# Substitutions in a nanobody against LexA repressor

Target, LexA repressor from Planctomycetaceae: MQTTDISTRKTLTEKQEAIYSFIKQEITQQRLSPTVREIAEQFGIRSSNGVMCHLRALERKGWIKRDHYLSRGITLIAEPVTQMITLTPGEAGCIGEIYLGCVGVKDRSVTLELIAPDTMGEVRKDP

Starting nanobody, numbered sequentially along the chain: EVQLVESGGGLVQAGGSLRLSCAASGFTVSRDAMYWYRQAPGKEREWVAAITVRGRTLYADSVKGRFTISRDNSKNTVYLQMNSLKPEDTAVYYCNVSIDLGGGYEESYWGQGTQVTVSS

This is the structural model for those sequences.
Amino acid sequence: MQTTDISTRKTLTEKQEAIYSFIKQEITQQRLSPTVREIAEQFGIRSSNGVMCHLRALERKGWIKRDHYLSRGITLIAEPVTQMITLTPGEAGCIGEIYLGCVGVKDRSVTLELIAPDTMGEVRKDP
Amino acid sequence: EVQLVESGGGLVQAGGSLRLSCAASGFTVSRDAMYWYRQAPGKEREWVAAITVRGRTLYADSVKGRFTISRDNSKNTVYLQMNSLKPEDTAVYYCNVSIDLGGGYEESYWGQGTQVTVSS
């Protein structure tokens, strides 16, 4: 494994890991988050409150985000990872939908080009 | 009385296979999600696999593609087929069910575990 994780996620209980795995599988394979009722049916939980306790824990621990106004409003929180690429001027690489190019090197400065989905936010220098 | 009894553990060389069984009594295995966990010495217990009420199978990333959970309702038994075993799979393996008691409360039942040892 060549990544170094910088995670804001807290450790899940064993049952919460299984529920998270189900949610992730549904989102990645079916392109829709499961409803509270669907989770309850899969895990034999008789009340919506029992499911909601687990979902609140998953959200508090940084694994999911919920839009409380949508029945299918669960999204996964992306975990940041560190990856390394070596580029000379004119070379580029990508990860998923993110393009990273080395425009140039001048003195002690590197100029990079970043193309990413607009949902990623603005590029900024870290103070 | 809910009881879970694991069996099928043993010593196996790396790359080998084992099939674990979890015989259940006092409840019906298809009415609740069933789980496999494992605990290596000095480590926290970790989730390995689950089979849901509707038959969906779920796996931890570390075992995905190598382990298969299944259920035989006629024998009231859940299985864990473990292939391509690695030394890091060495642990006591536990079967588990959490039965919904209603009102948002659950009761968790565990077997006594079965030892799996994978030698290099």

Every structure and binding outcome here is computed, and none has been measured.

## 1. V53I

V53I, applied to the starting nanobody, yields a binder predicted to be tighter. In CDR2, both valine and isoleucine pack against target Q42 and share a backbone hydrogen bond with it. The contacts do not explain the gain, though the extra carbon may fill space better. This variant becomes the template, the best design so far, on which further substitutions are made.

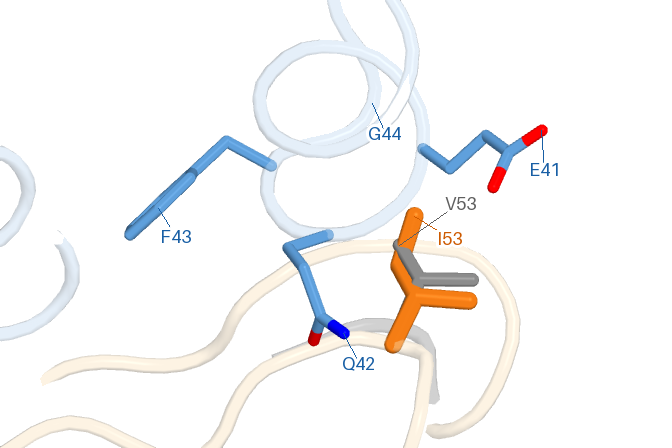
V53I beside target E41, Q42, F43 and G44, with the old side chain gray, the new one orange and target residues blue. The close-ups each come from a single predicted structure, whose polar contacts are dashed; the discussion ignores those that don't recur across predictions.

## 2. T52V+L101I

Predicted annotation for T52V+L101I: strongly affinity-reducing. In the template, CDR2 residue T52 hydrogen-bonds to target Q42 and rests against Q42 and F43, while L101 in CDR3 makes a backbone hydrogen bond to target R46. The variant cannot be placed reliably. Valine resembles threonine in shape but lacks its hydroxyl, a plausible cause, although neither substitution is isolated. The template stays.

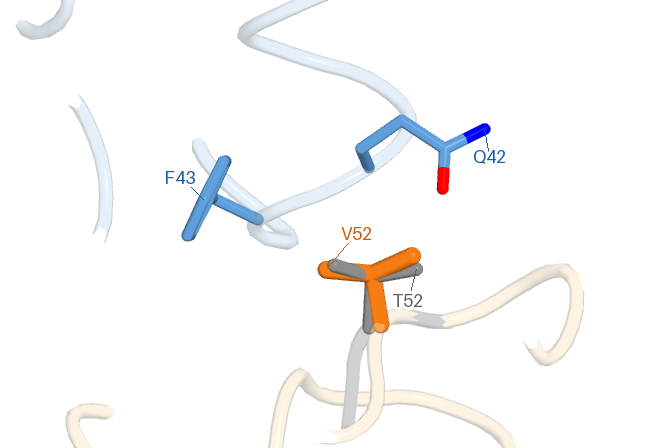
T52V beside target Q42 and F43.

## 3. R54K+R56V+E106D

Following R54K+R56V+E106D, the target is expected to be bound far better than by the template. In CDR2, position 54 trades its salt bridge to target E41 for a backbone hydrogen bond to Q42. Position 56 gives up a hydrogen bond to target Q25 and a salt bridge to E26, retaining the packing against F22 that suits valine.

In CDR3, the shorter D106 keeps the salt bridge to target K15. Binder S98 now also engages that lysine, and binder D100 gains a salt bridge to target R46. CDR3 may be seating better, but no single substitution can take the credit here. All three enter the template.

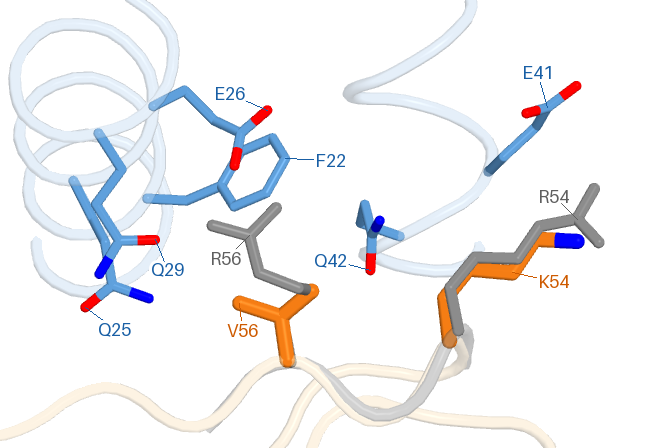
R56V and R54K with target F22, Q25, E26, E41 and Q42.

## 4. D100S

Predicted affinity after D100S: reduced. In CDR3, D100 lies against target I45 and holds R46 through hydrogen bonds and a salt bridge. Neutral serine merely rests against that arginine, and binder S98 loses its hold on target K15. The carboxylate appears to anchor the loop, and D100 is retained.

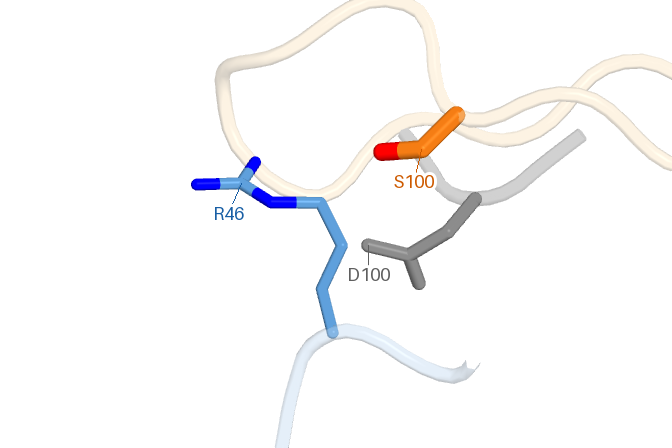
D100S near target R46, with the old binder laid onto the new pose.

## 5. I53V

I53V yields a binder predicted to be looser than the template. Either residue makes the backbone hydrogen bond to target Q42 and packs against Q42 and F43, so the contacts offer no explanation. The reversal agrees with variant 1, and I53 stays.

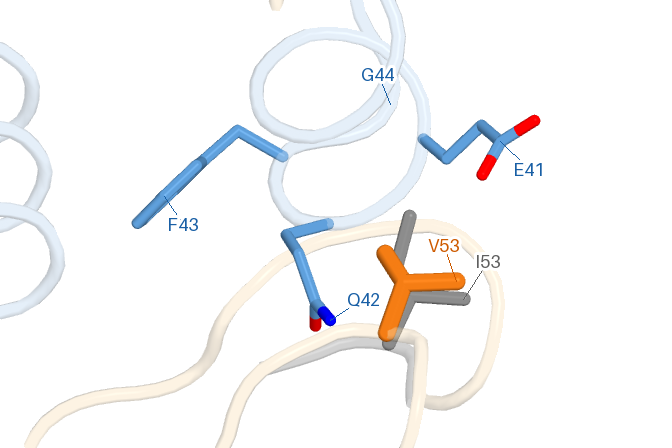
I53V beside target E41, Q42, F43 and G44.

## 6. Y35R+G103M+D106K

Y35R+G103M+D106K is computed to be strongly affinity-reducing. No dependable pose emerges. In the template, CDR1 residue Y35 covers target A18, G103 in CDR3 grazes target C53, and D106 pairs with target K15. Lysine at 106 would put like charges together, though the other substitutions could also contribute. None is kept.

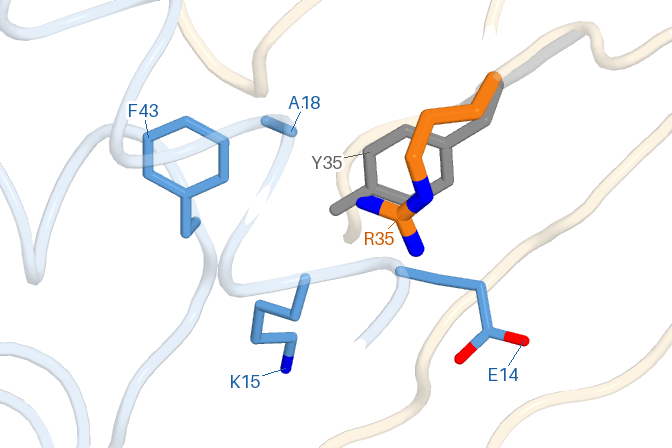
Y35R near target E14, K15, A18 and F43, with the variant laid onto the template's pose.

## 7. L101Y+D106S

Following L101Y+D106S, predicted binding is far worse than the template's. Binder L101 only brushes target R46, whereas D106 forms a salt bridge with target K15 that serine cannot replace. The variant's placement is uncertain, and either the lost charge or the bulky tyrosine could be responsible. The template is unchanged.

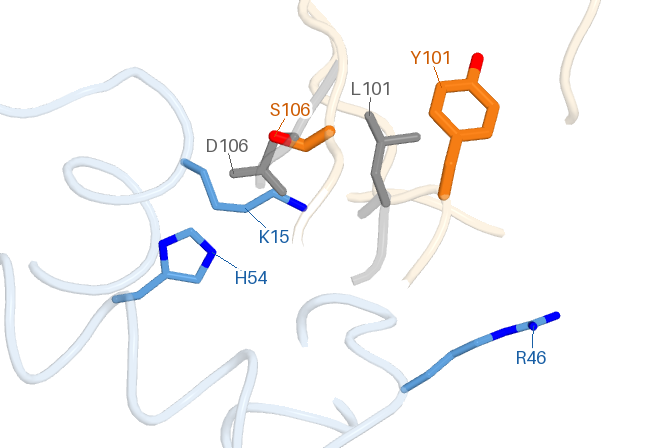
D106S and L101Y with target K15, R46 and H54.

## 8. L58D

Modelled affinity after L58D: greatly reduced. In CDR2, L58 lies against S21, F22 and Q25 on a target helix, and with aspartate no convincing complex forms. Burying a charge beside a phenyl ring probably costs both hydration and hydrophobic packing. L58 stays.

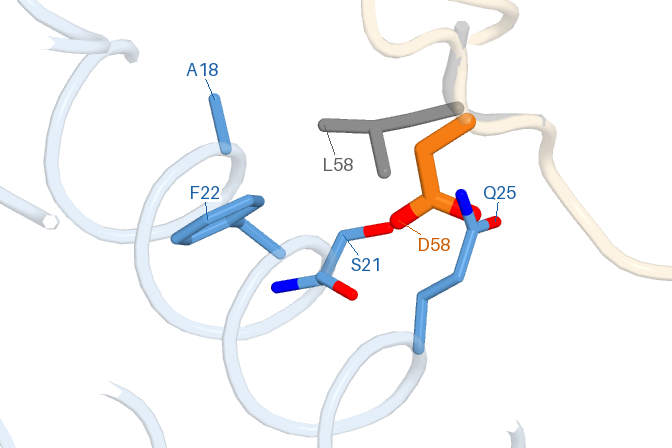
L58D near target A18, S21, F22 and Q25, with the variant laid onto the template's pose.

## 9. R31T+D32E

R31T+D32E yields a binder predicted to be tighter. In CDR1, position 31 has no stable target contact before or after, and position 32 loses only a glancing touch on target F43. Direct contacts do not account for the improvement. Both substitutions join the template.

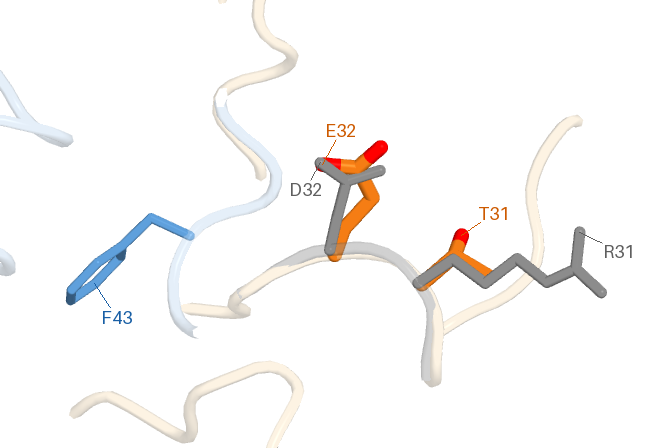
D32E and R31T with target F43.

## 10. E107L

Predicted annotation for E107L: affinity-reducing. Neither side chain at this CDR3 position contacts the target steadily. Elsewhere, binder Y35 loses its packing against target E14, binder Y37 its hydrogen bond to target E17, and binder I53 its packing against target F43. Framework W47 picks up target A18. The effect looks indirect, perhaps a shift in seating, and E107 stays.

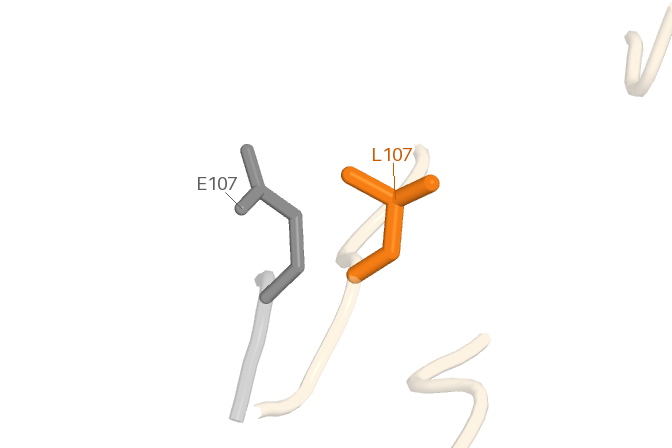
E107L, with no target residue close enough to be drawn.

## 11. Y35L+T52L+S98D

Following Y35L+T52L+S98D, the target is expected to be bound far worse. Binder Y35 packs against target E14 and A18, while leucine scarcely reaches A18. Binder L52 adds contact with target F22 but cannot make threonine's hydrogen bond to Q42. Binder D98 replaces serine's packing and backbone hydrogen bond to target K15 with a salt bridge, and binder K54 gains another with target E41. The new charge pairs apparently fail to offset the losses, and the template stands.

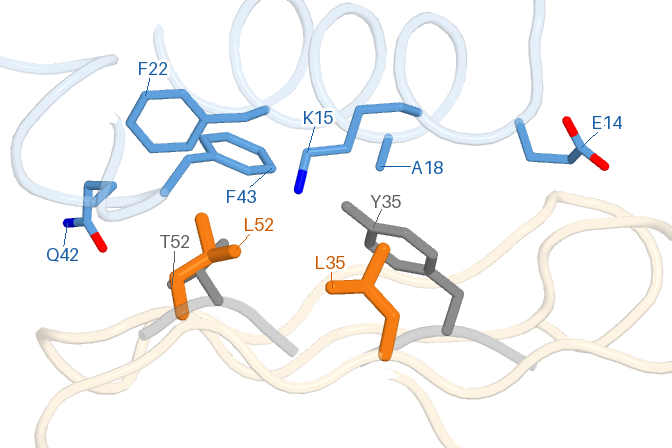
T52L and Y35L with target E14, A18, F22, Q42 and F43.

## 12. K54H+G104V+D106S

Computed affinity after K54H+G104V+D106S: greatly reduced. In the template, K54 rests against target Q42, G104 skims target G50, C53 and H54, and D106 pairs with target K15. The variant has no reliable pose. Losing the acid at 106 is again a suspect, but valine could crowd the target helix and histidine may fit poorly. All three are dropped.

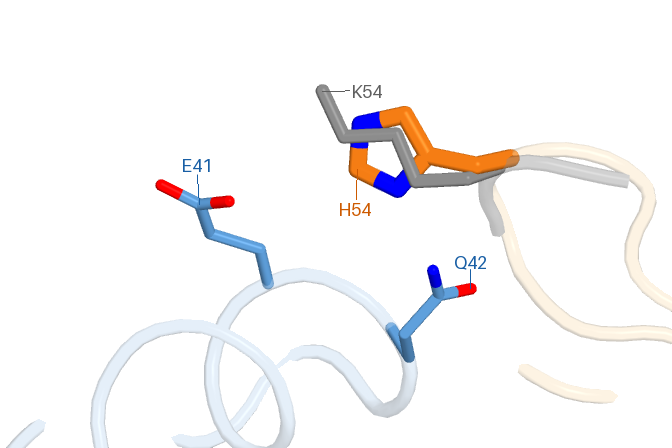
K54H near target E41 and Q42, with the variant laid onto the template's pose.

## 13. K54R

K54R yields a binder predicted to be much looser. Arginine keeps the packing against target Q42 and restores the salt bridge to E41. However, the binder's Y35, Y37 and I53 lose the same contacts as in variant 10. The larger guanidinium group may favor a seating that costs more elsewhere than it gains locally. K54 stays.

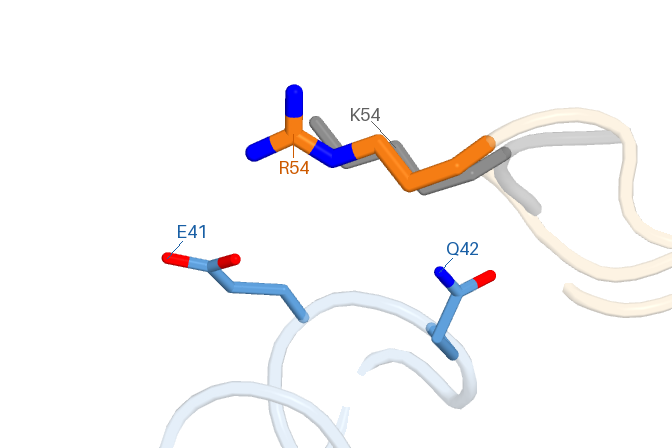
K54R beside target E41 and Q42.

## 14. I53V+K54R+V56R

I53V+K54R+V56R is predicted to be strongly affinity-reducing. The template's contacts here are with target Q42, F43 and F22, and restoring the starting CDR2 leaves no trustworthy pose. I53V and K54R are each unfavorable alone, so the result says little about V56R itself. The template is kept.

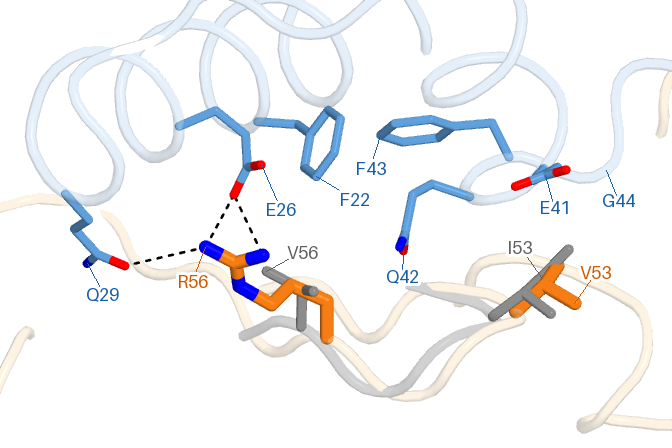
I53V and V56R with target F22, E26, Q42 and F43.

## 15. I53Y+L101Y+S108Y

Following I53Y+L101Y+S108Y, modelled binding is far worse. Binder I53 fits against target Q42 and F43, while L101 and S108 in CDR3 lightly touch target R46 and E14, respectively. The aromatic rings may be too bulky, but the variant cannot be placed well enough to locate any clash. None is carried forward.

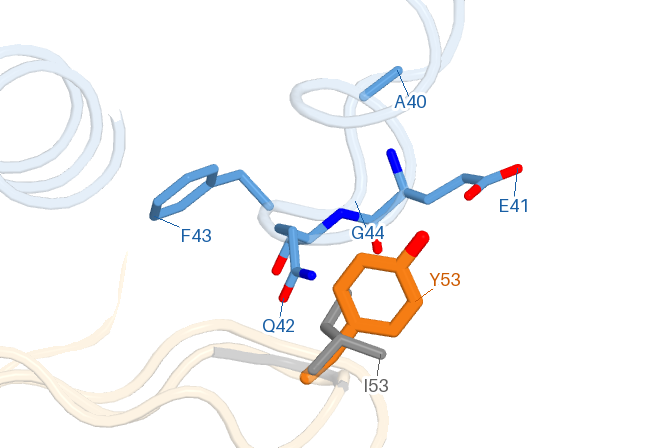
I53Y near target E41, Q42 and F43, with the variant laid onto the template's pose.

## 16. T57A+L101A+G104A

Predicted affinity after T57A+L101A+G104A: reduced. In CDR2, A57 preserves the backbone hydrogen bond to target Q25. The CDR3 alanines lose faint contacts with target R46, G50, C53 and H54, and hydrogen bonds from binder Y37 and S98 to target E17 and K15 also disappear. CDR3 may change shape, though the causes cannot be separated. The template stays.

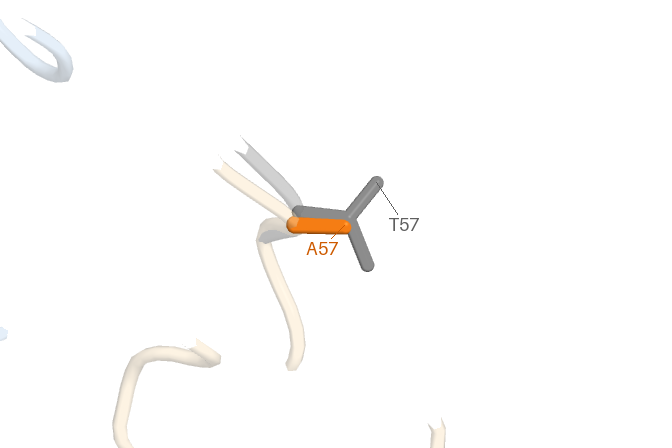
T57A, with no target residue close enough to be drawn.

## 17. Y35D+N96D

Y35D+N96D yields a binder predicted to be far looser. In the template, Y35 packs against target E14 and A18, and N96 in CDR3 just reaches E14. No well-defined complex forms, plausibly because the aromatic ring is gone and two new acids face a glutamate. Neither is kept.

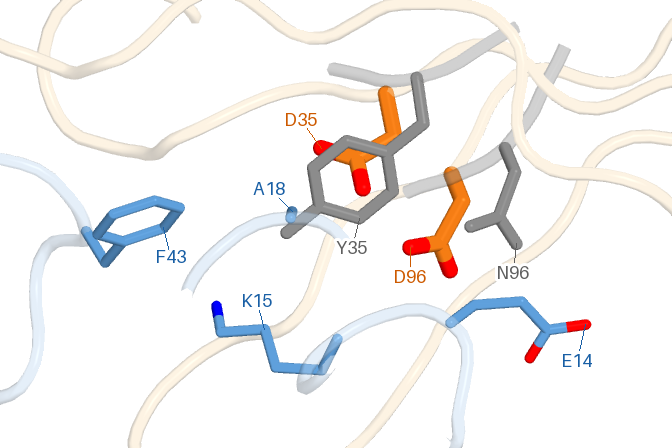
Y35D and N96D with target E14, K15, A18 and F43.

## 18. K54S

Predicted annotation for K54S: strongly affinity-reducing. Serine hydrogen-bonds to target Q42 in place of lysine's packing, and the binder's Y35, Y37 and I53 lose the same contacts as with K54R. Since a smaller and a larger residue both fare badly, lysine's slim, flexible chain may best suit the overall seating. K54 is retained.

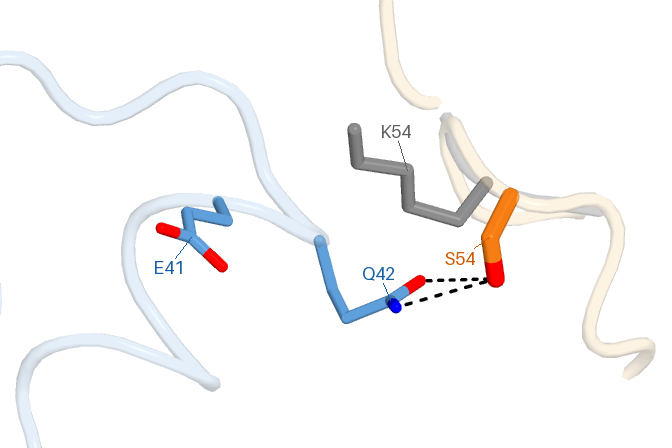
K54S beside target E41 and Q42.

## The resulting design

The best design is variant 9, which carries R31T+D32E+V53I+R54K+R56V+E106D and is predicted to bind far better than the start, with a confidently modelled interface.

Its sequence: EVQLVESGGGLVQAGGSLRLSCAASGFTVSTEAMYWYRQAPGKEREWVAAITIKGVTLYADSVKGRFTISRDNSKNTVYLQMNSLKPEDTAVYYCNVSIDLGGGYDESYWGQGTQVTVSS

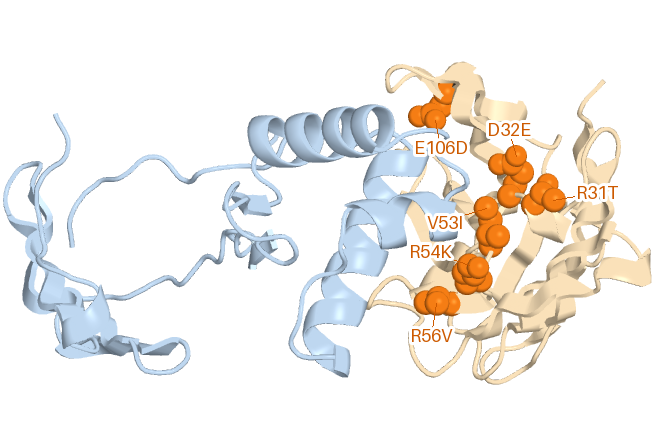
The whole final complex, with the target pale blue, the binder pale orange and side chains that differ from the start as orange spheres.

## What this target wants from a binder

The predictions favor a CDR2 fitted closely around target Q42 and F43, with a small hydrogen-bonding threonine at 52, isoleucine at 53 and lysine at 54. Beside target F22 they favor hydrophobic leucine at 58, accompanied by valine at 56, whose own contribution is not isolated.

In CDR3, they favor acids facing the target's basic residues: D100 for target R46 and, on evidence from combined substitutions, D106 for target K15. The binder's aromatic Y35, Y37, W47 and W110 cover the target helix at E14, E17, A18 and S21, although only Y35 is varied here.

The predictions argue against a charge at 58, removing the acid at 100, or arginine or serine at 54. Combinations that remove the ring at 35, the hydroxyl at 52 or the acid at 106 also fare badly. An added salt bridge, such as one to target E41, brings no predicted benefit when contacts across the rest of the interface are lost with it.